# Reshaping a minibinder for demethylluteothin O-methyltransferase

The target, demethylluteothin O-methyltransferase from Streptomyces thioluteus: MTTTSASTTDHLIDQQVIDGQAGYTKSFLNIYDLAVFKGTAPLAWHCSPAVSRQMYDTCLGANHVEIGVGTGYLLDNATFPVADPKITLVDLNPNSLAHTAQRLNRYDVTTVRANVLEPLPLEERAYDSVGMSYLLHCVPGSIKEKGIALKHAAAVVRPGGVVFGATVLSSGVPVSARGRWTMNYLNKRGDFHNQEDNYDDLRDQLAQYFPRFQLTSRGCVGIWRAWTTD

The starting minibinder, 71 residues long: EPPGYVRFTFYNKKRIRTVDLKAPEDDDDDDALLLFFKLGDDDDDDDDDVDEAIDRFVRREREKWERYRRR

Predicted starting complex, target first:
């Protein structure tokens, strides 16, 4: 009676574990997406949604890698420089990849499950642009530690191509009272890992991996465009 | 309540420059961001020309902002 292990040992326990993890994963993703894309950027971070549009309109290339795809909102609302762009989506979360690929199904989309803190399983020096929008503040570690993600992004960009992005910073930028409260709440929940994220460390990591870059702030959001070596 | 400042960092060939400007209360940030990006589009390798362009950008934004503050 107990020897249903070939099909059942894992069924009973696995199903409960699978159901629990699915619930946590979906709940955390929904809360994070709501916080970022439904209104928090202007109200808490004092960063207009127009900033993201300007960043993408300026920085997107025809063969683009998006790291940290969320719900696909930013790419879905962006204008590419060509009619038929190629888009590679990189994320650890297969649900985010599947959702975003469906949202962007009018384009040539490829999905890759990977961790930006490791070298990316993509052809080196092959892409026109890499986007890292609203990713780093969710990654554990200080910017000095997680800034390696910028190196890995640079590695896949063609000579003279760009890496661009934005992240919510906790210091070296003005943080409103509402922003501080929201940031502390999201860090306490484990949705953010940005308590040590500051403008100067981001600047220094960009300078370590790129020969040329621009970095600016809007509210507590840091925004960059960086060019690879020729 | 908002203030306070926006930061702009330009980095080229190991030369780094950061300037802080007081943030305007209105939508003027969009114009400054577009001009900031256009400074980055310059592919001229002459560092002195880039530094002068940055200086003109900073002066213009400070003068524009101070005039608005007092009107």
């Amino acid at each position: 009676m107990t020897t249903t292990s070939a099909s059942t040992t894992d069924h009973l326990i696995d199903q409960q574990v699978i159901d629990g993890q699915a619930g946590y994963t979906k709940s955390f993703l929904n809360i994070y997406d709501l916080a970022v894309f439904k209104g928090t950027a202007p109200l808490a971070w004092h960063c207009s949604p127009a900033v993201s549009r300007q960043m993408y309109d300026t920085c997107l290339g025809a063969n683009h890698v998006e790291i940290g795809v969320g719900t696909g909102y930013l790419l879905d609302n962006a204008t590419f420089p060509v009619a038929d762009p190629k888009i590679t989506l990189v994320d650890l979360n297969p649900n985010s990849l599947a959702h975003t690929a469906q949202r962007l199904n009018r384009y040539d989309v490829t999905t890759v499950r990977a961790n930006v803190l490791e070298p990316l399983p993509l052809e080196e020096r092959a892409y026109d642009s890499v986007g890292m929008s609203y990713l780093l503040h969710c990654v554990p570690g200080s910017i000095k530690e997680k800034g390696i993600a910028l190196k890995h992004a640079a590695a896949v960009v063609r000579p003279g191509g760009v890496v661009f992005g934005a992240t919510v910073l906790s210091s070296g930028v003005p943080v409103s009272a509402r922003g501080r409260w929201t940031m502390n709440y999201l860090n306490k929940r484990g949705d953010f890992h940005n308590q040590e994220d500051n403008y100067d460390d981001l600047r220094d990591q960009l300078a370590q991996y790129f020969p040329r870059f621009q970095l600016t702030s809007r509210g507590c959001v840091g925004i960059w465009r960086a060019w690879t070596t020729d | 309540e908002p203030p306070g400042y926006v930061r702009f960092t330009f980095y080229n060939k190991k030369r780094i420059r950061t300037v802080d400007l007081k943030a305007p209360e209105d939508d003027d940030d969009d114009d400054a961001l577009l001009l900031f990006f256009k400074l980055g589009d310059d592919d001229d390798d002459d560092d002195d020309d880039v530094d002068e362009a940055i200086d003109r950008f900073v002066r213009r934004e400070r003068e524009k902002w101070e005039r608005y503050r007092r009107r």

The site centers on a target strand, R212 to R218, which pairs with the binder's first strand through backbone hydrogen bonds. The binder's helix lies against target V51, Q54, M55, T58 and R225, while its second strand reaches target R203.

Each step makes replacements in the parent sequence, the best design so far. All structures and outcomes here are computed predictions, not measurements.

## 1. Y11K and G40Q

Problem: Binder Y11, on the first strand, rests against target A207, P211 and F213. In the helix, G40 makes a backbone hydrogen bond to target R212. What do lysine and glutamine do here?

Solution: The predicted effect is negative. Both new residues form hydrogen bonds, but binder K13 loses its backbone pairing with target P211. Fraying at the strand's end may outweigh the additions.

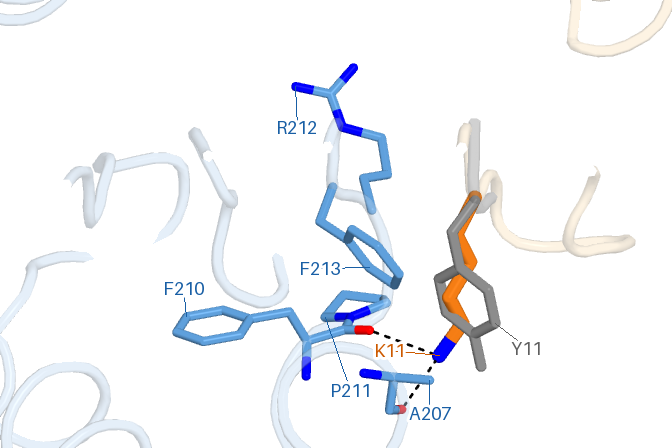
Y11K beside target A207, P211 and F213, with the old side chain gray, the new one orange and target residues blue. These views use one predicted model apiece and draw its polar contacts as dashes; the discussion ignores those that don't recur across predictions.

## 2. D29W

Problem: D29, in the binder's helix, touches target R218 and hydrogen-bonds to it through the backbone. How does tryptophan compare?

Solution: It probably ranks lower. W29 keeps the contact without the hydrogen bond, and binder R7 loses its salt bridge to target D200, so the bulky ring may shift the fit.

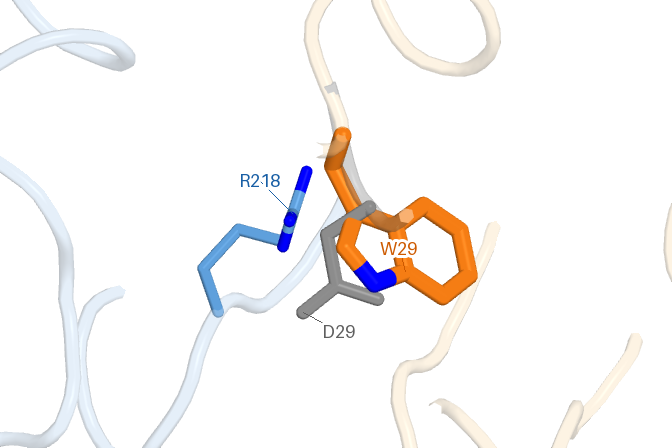
D29W next to target R218.

## 3. V6D and F36E

Problem: Binder V6, on the first strand, grazes target S217 and R218, while helix residue F36 covers target Q214, L215 and T216. What if both become acidic?

Solution: The predicted loss is large, and the binder has no reliable placement. Burying a charge where the phenyl ring sat is a plausible cause, though V6D may contribute.

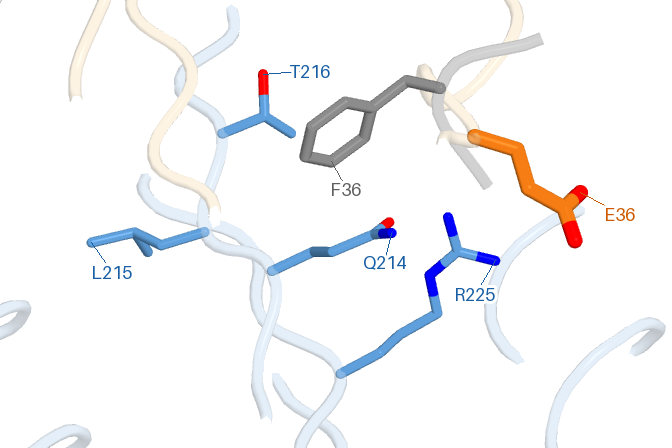
F36E with target Q214, L215, T216 and R225.

## 4. L34A and F37L

Problem: In the binder's helix, L34 meets target Q54, and F37 meets target M55, T58 and R225. What happens with smaller side chains?

Solution: The ranking is about the same, so the parent sequence stays. A34 hardly reaches target Q54, but L37 keeps the ring's partners, suggesting that this patch can accept a nonaromatic hydrophobic residue.

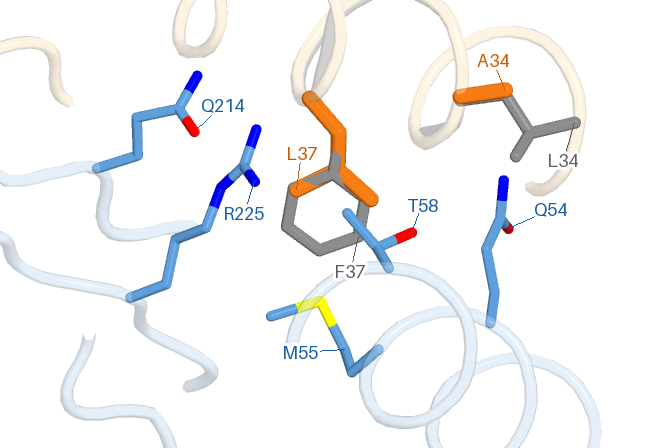
F37L and L34A near target Q54, M55, T58 and R225.

## 5. I16E and D30H

Problem: Binder I16, on the second strand, leans on target R203, and helix residue D30 skims target A50 and Q54. How do glutamate and histidine fare?

Solution: The predicted effect is neutral, and neither is kept. E16 forms a salt bridge with target R203, and H30 settles against target A50 and Q54. Losses elsewhere, including binder R7's salt bridge, may cancel these gains.

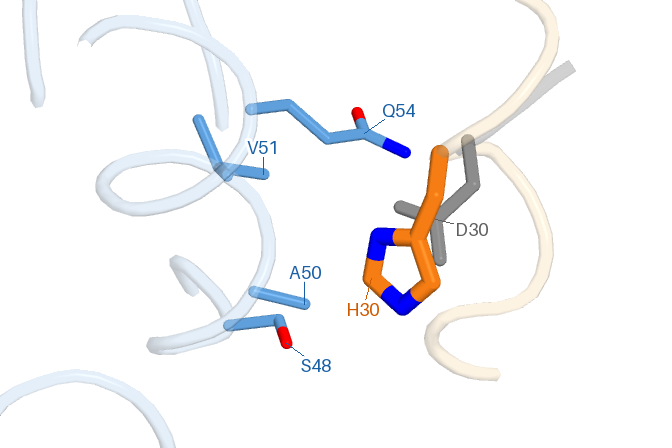
D30H among target S48, A50, V51 and Q54.

## 6. T9Y and Y11V

Problem: Binder T9 hydrogen-bonds to target Y199 and sits against R203, F213 and L215. Its strand neighbor Y11 contacts target A207, P211 and F213. What follows from tyrosine at 9 and valine at 11?

Solution: The design is far less likely to bind, by the model, and its position becomes uncertain. Tyrosine may crowd the threonine's niche, or valine may cover too little surface.

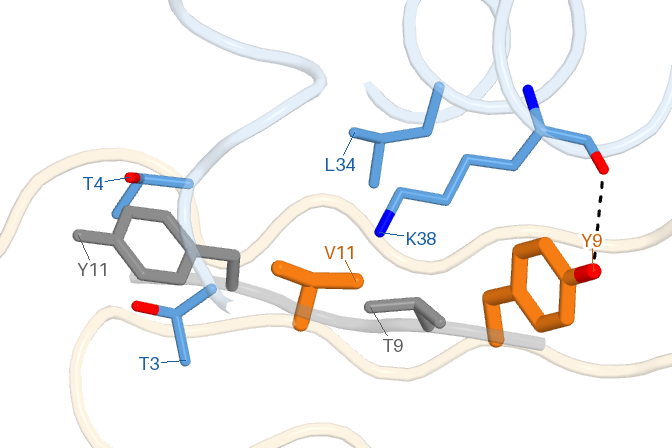
Y11V and T9Y, with the old binder laid onto the new pose, near target T3, T4, L34 and K38.

## 7. F10L

Problem: F10, on the binder's first strand, only brushes target F213. What does leucine change?

Solution: The design ranks lower. L10 also makes little contact, but binder Y5 loses its hydrogen bonds to target G172 and V173. The phenylalanine may support the binder's own fold, although the contacts cannot establish that.

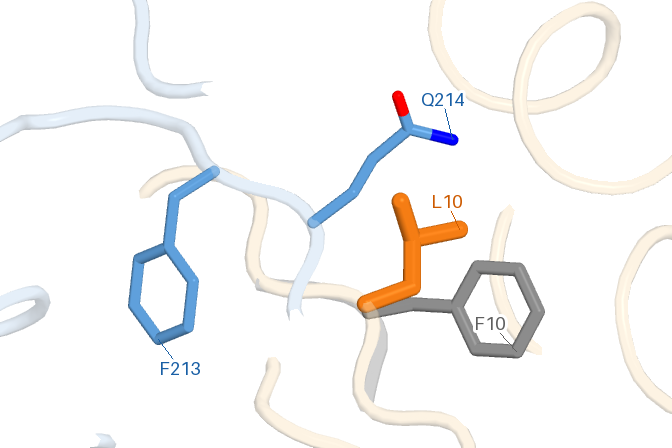
F10L beside target F213 and Q214.

## 8. D30Y and F37N

Problem: Along the binder's helix, D30 lightly touches target A50 and Q54, and F37 lies over target M55, T58 and R225. How do tyrosine and asparagine compare?

Solution: The predicted effect is strongly negative, with no dependable pose. Polar asparagine is probably a poor partner for the target's methionine, but this step does not separate the replacements.

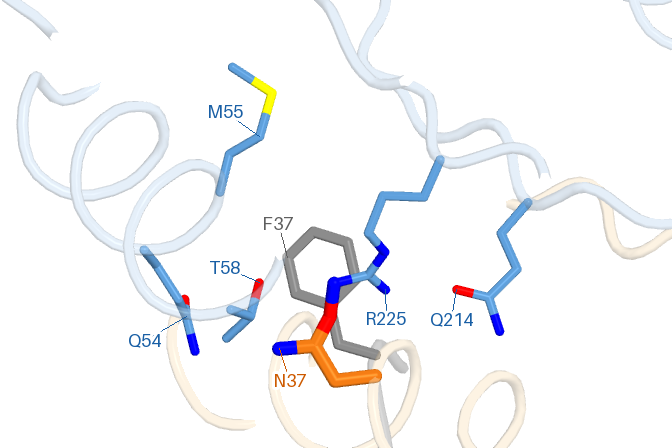
F37N facing target Q54, M55, T58 and R225.

## 9. T9Q and F37L

Problem: Binder T9 sits among target Y199, R203, F213 and L215, and binder F37 covers the patch around target M55. What do glutamine and leucine bring?

Solution: The design ranks far lower and cannot be placed confidently. Since F37L is tolerated in step 4, suspicion falls on T9Q. Like tyrosine, glutamine may be too long for this space.

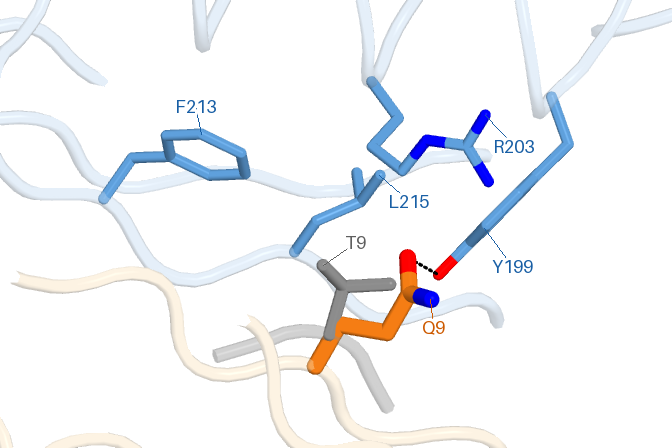
T9Q with target Y199, R203, F213 and L215.

## 10. G4W, V6N and D30E

Problem: Binder loop residue G4 has no consistent target contact. V6 only skirts target S217 and R218, as D30 does target A50 and Q54. What happens when all three change?

Solution: The predicted gain is large, and this becomes the parent sequence. W4 nestles against target H46, P174, V175, S176 and G219. N6 meets target R218, and E30 adds a salt bridge to target R53. Tryptophan's broad ring plausibly buries surface that glycine cannot, though the credit belongs to the trio.

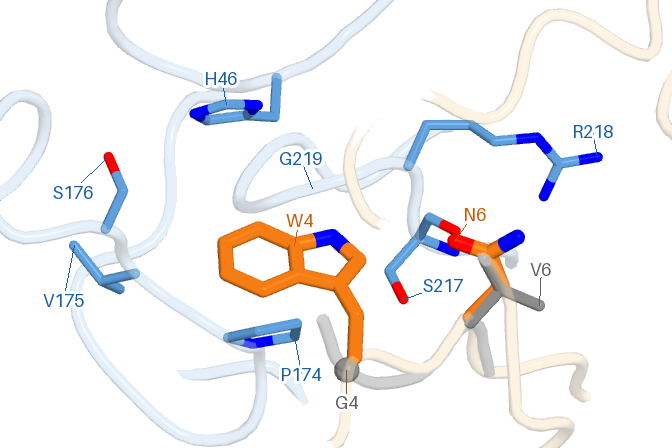
G4W and V6N near target H46, P174, S176, R218 and G219.

## 11. R7V and I16E

Problem: Binder R7, on the first strand, forms a salt bridge with target D200, hydrogen-bonds to the target's G172 backbone and lies along its Y199. Binder I16 touches target R203. What do valine and glutamate do?

Solution: Binding is far less likely, by the model, and no trustworthy pose emerges. I16E is tolerated in step 5, which points toward R7V. Valine has neither arginine's reach nor its charge.

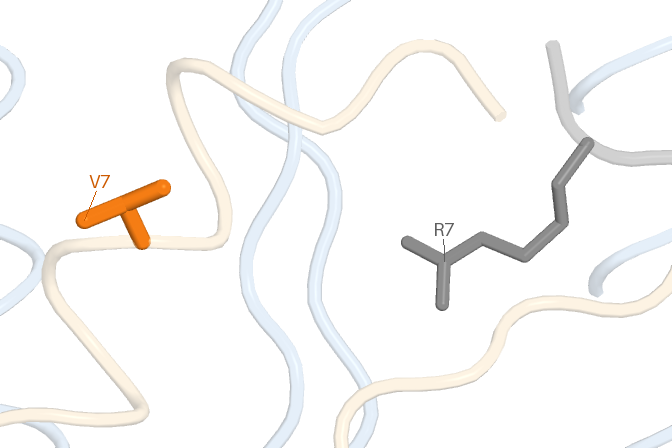
R7V, with the old binder laid onto the new pose and no target residue close enough to draw.

## 12. F8T and E30Y

Problem: Binder strand residue F8 rests on target T216 and R218, while helix residue E30 engages target A50, R53 and Q54. How do threonine and tyrosine fare?

Solution: The ranking is essentially unchanged, and the parent sequence stands. T8 hydrogen-bonds to target T216 and Y30 to target Q54, perhaps offsetting the lost ring contacts and salt bridge.

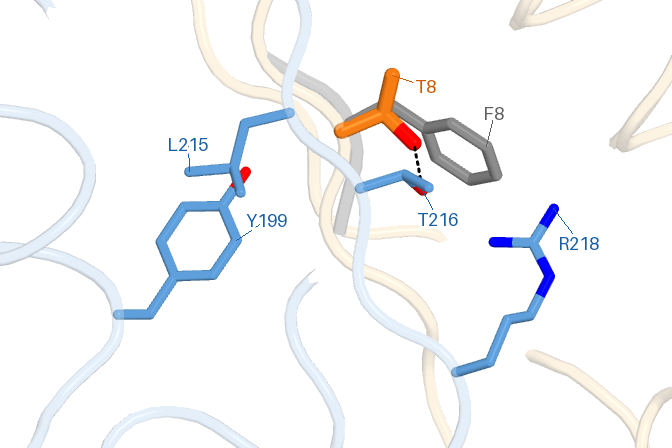
F8T near target Y199, L215, T216 and R218.

## 13. F8Y

Problem: Binder F8 lays its ring against target T216 and R218. What does adding a hydroxyl do?

Solution: The predicted effect is slightly positive, and Y8 joins the parent sequence. It keeps both contacts and adds a hydrogen bond to target R218. Having the ring and a polar bond together likely explains the small edge.

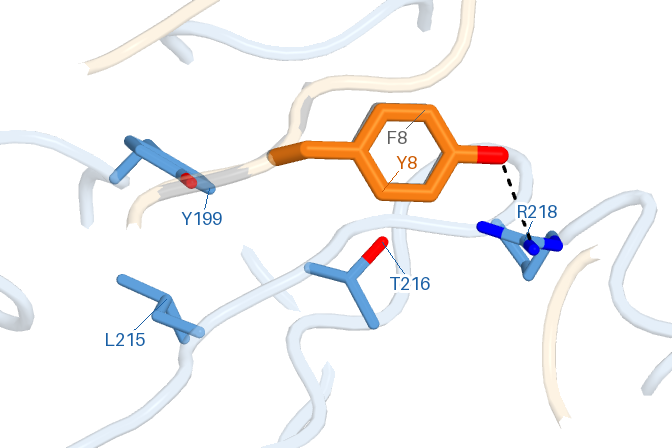
F8Y near target Y199, L215, T216 and R218.

## 14. L34R and F37L

Problem: Binder L34 touches target Q54, and F37 now meets target Q54, M55 and T58. What comes of arginine and leucine at these helix positions?

Solution: The design ranks about level and is set aside. R34 scarcely reaches target Q54, while L37 covers target M55, T58 and R225. As in step 4, position 34 appears to contribute little.

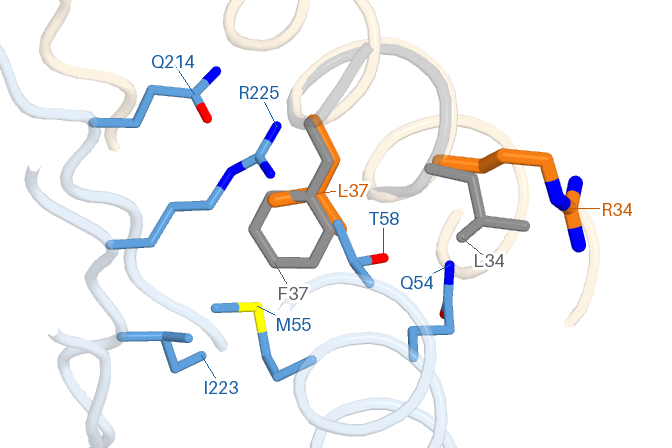
F37L and L34R with target Q54, M55, T58 and R225.

## 15. R7V and I16E with Y8

Problem: Binder R7 still engages target G172, Y199 and D200, and I16 still touches target R203. How do these replacements behave with Y8 present?

Solution: The predicted loss is again large, leaving the pose uncertain. The neighboring tyrosine apparently cannot make up for the arginine's interactions.

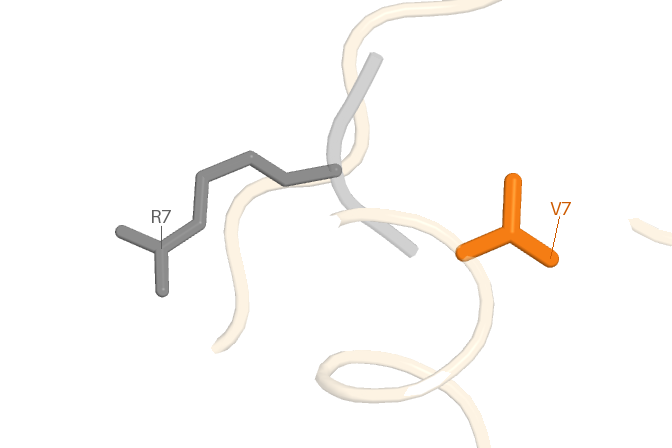
R7V, with the old binder overlaid on the new pose and no target residue within drawing range.

## 16. I16E and F37L

Problem: Binder I16 contacts target R203, and binder F37 contacts target Q54, M55 and T58. What happens when glutamate and leucine are paired here?

Solution: The design ranks higher, and both replacements enter the parent sequence. E16 has no lasting target contact, L37 touches target M55 and R225, and binder E30 loses its target partners. The contacts do not explain this predicted gain.

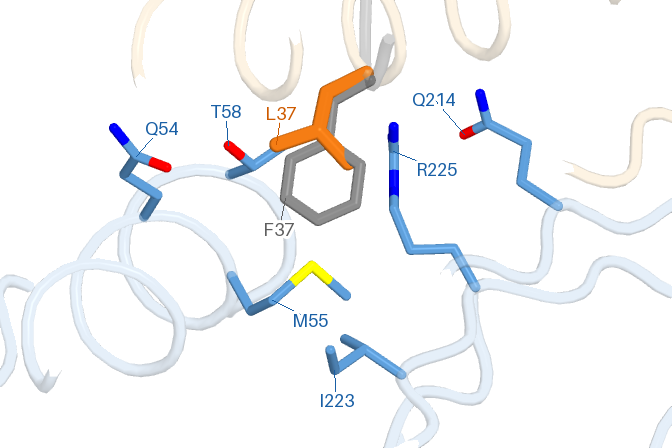
F37L beside target Q54, M55, T58 and R225.

## 17. D20I and A23V

Problem: On the binder's second strand, D20 forms a salt bridge with target R203 but also sits near the negatively charged target D200. Binder A23 makes no regular contact. What do isoleucine and valine change?

Solution: There is a slight predicted gain, and both are kept. I20 lies against target R203, while V23 stays off the interface. Relieving charge repulsion may be worth more than the salt bridge, though A23V could also contribute.

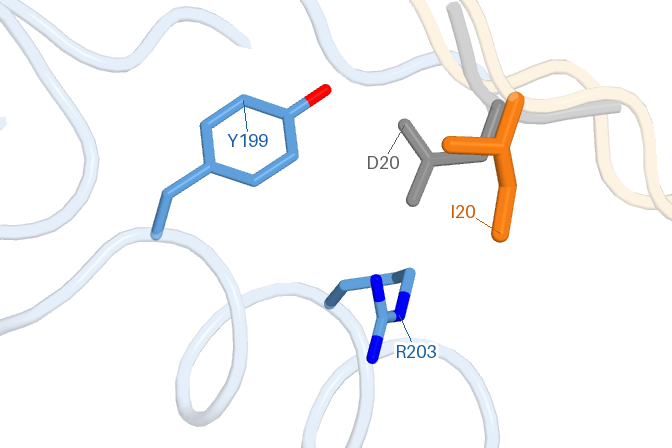
D20I next to target Y199 and R203.

## The resulting design

Step 17 gives the best design overall. It carries G4W, V6N, F8Y, I16E, D20I, A23V, D30E and F37L, ranks far higher than the start, and has a confidently predicted interface.

Its sequence: EPPWYNRYTFYNKKRERTVILKVPEDDDDEDALLLFLKLGDDDDDDDDDVDEAIDRFVRREREKWERYRRR

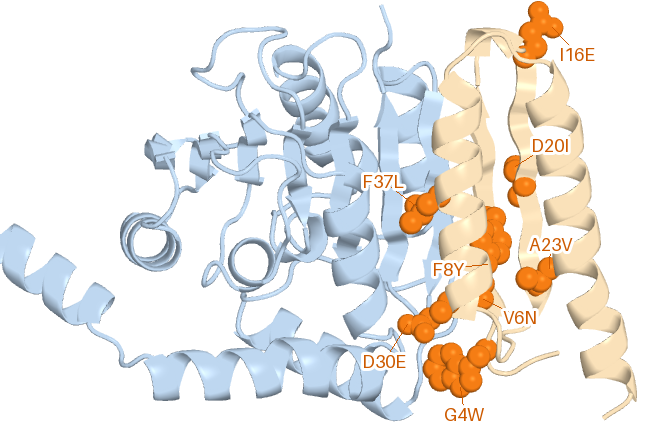
The final complex, with the target pale blue, the binder pale orange and side chains that differ from the start as orange spheres.

## What this target wants

The predictions favor a binder strand paired with the target's own, carrying arginine at 7 to reach target G172 and D200 and a compact threonine at 9 beside target Y199. Tyrosine is slightly preferred at 8, and F10 and Y11 appear worth keeping. Tryptophan at 4, against target H46 and P174, belongs to the largest predicted gain, together with N6 and E30.

On the binder's helix, they favor hydrophobic side chains: phenylalanine at 36, and leucine or phenylalanine at 37. Positions 30 and 34 are more permissive. On the second strand, an uncharged residue at 20 may help near target D200.

The changes to avoid, by the model, are shortening binder R7, enlarging T9, and putting charged or polar residues at 36 or 37. Each is tested only alongside another replacement, but each comes with a large predicted loss.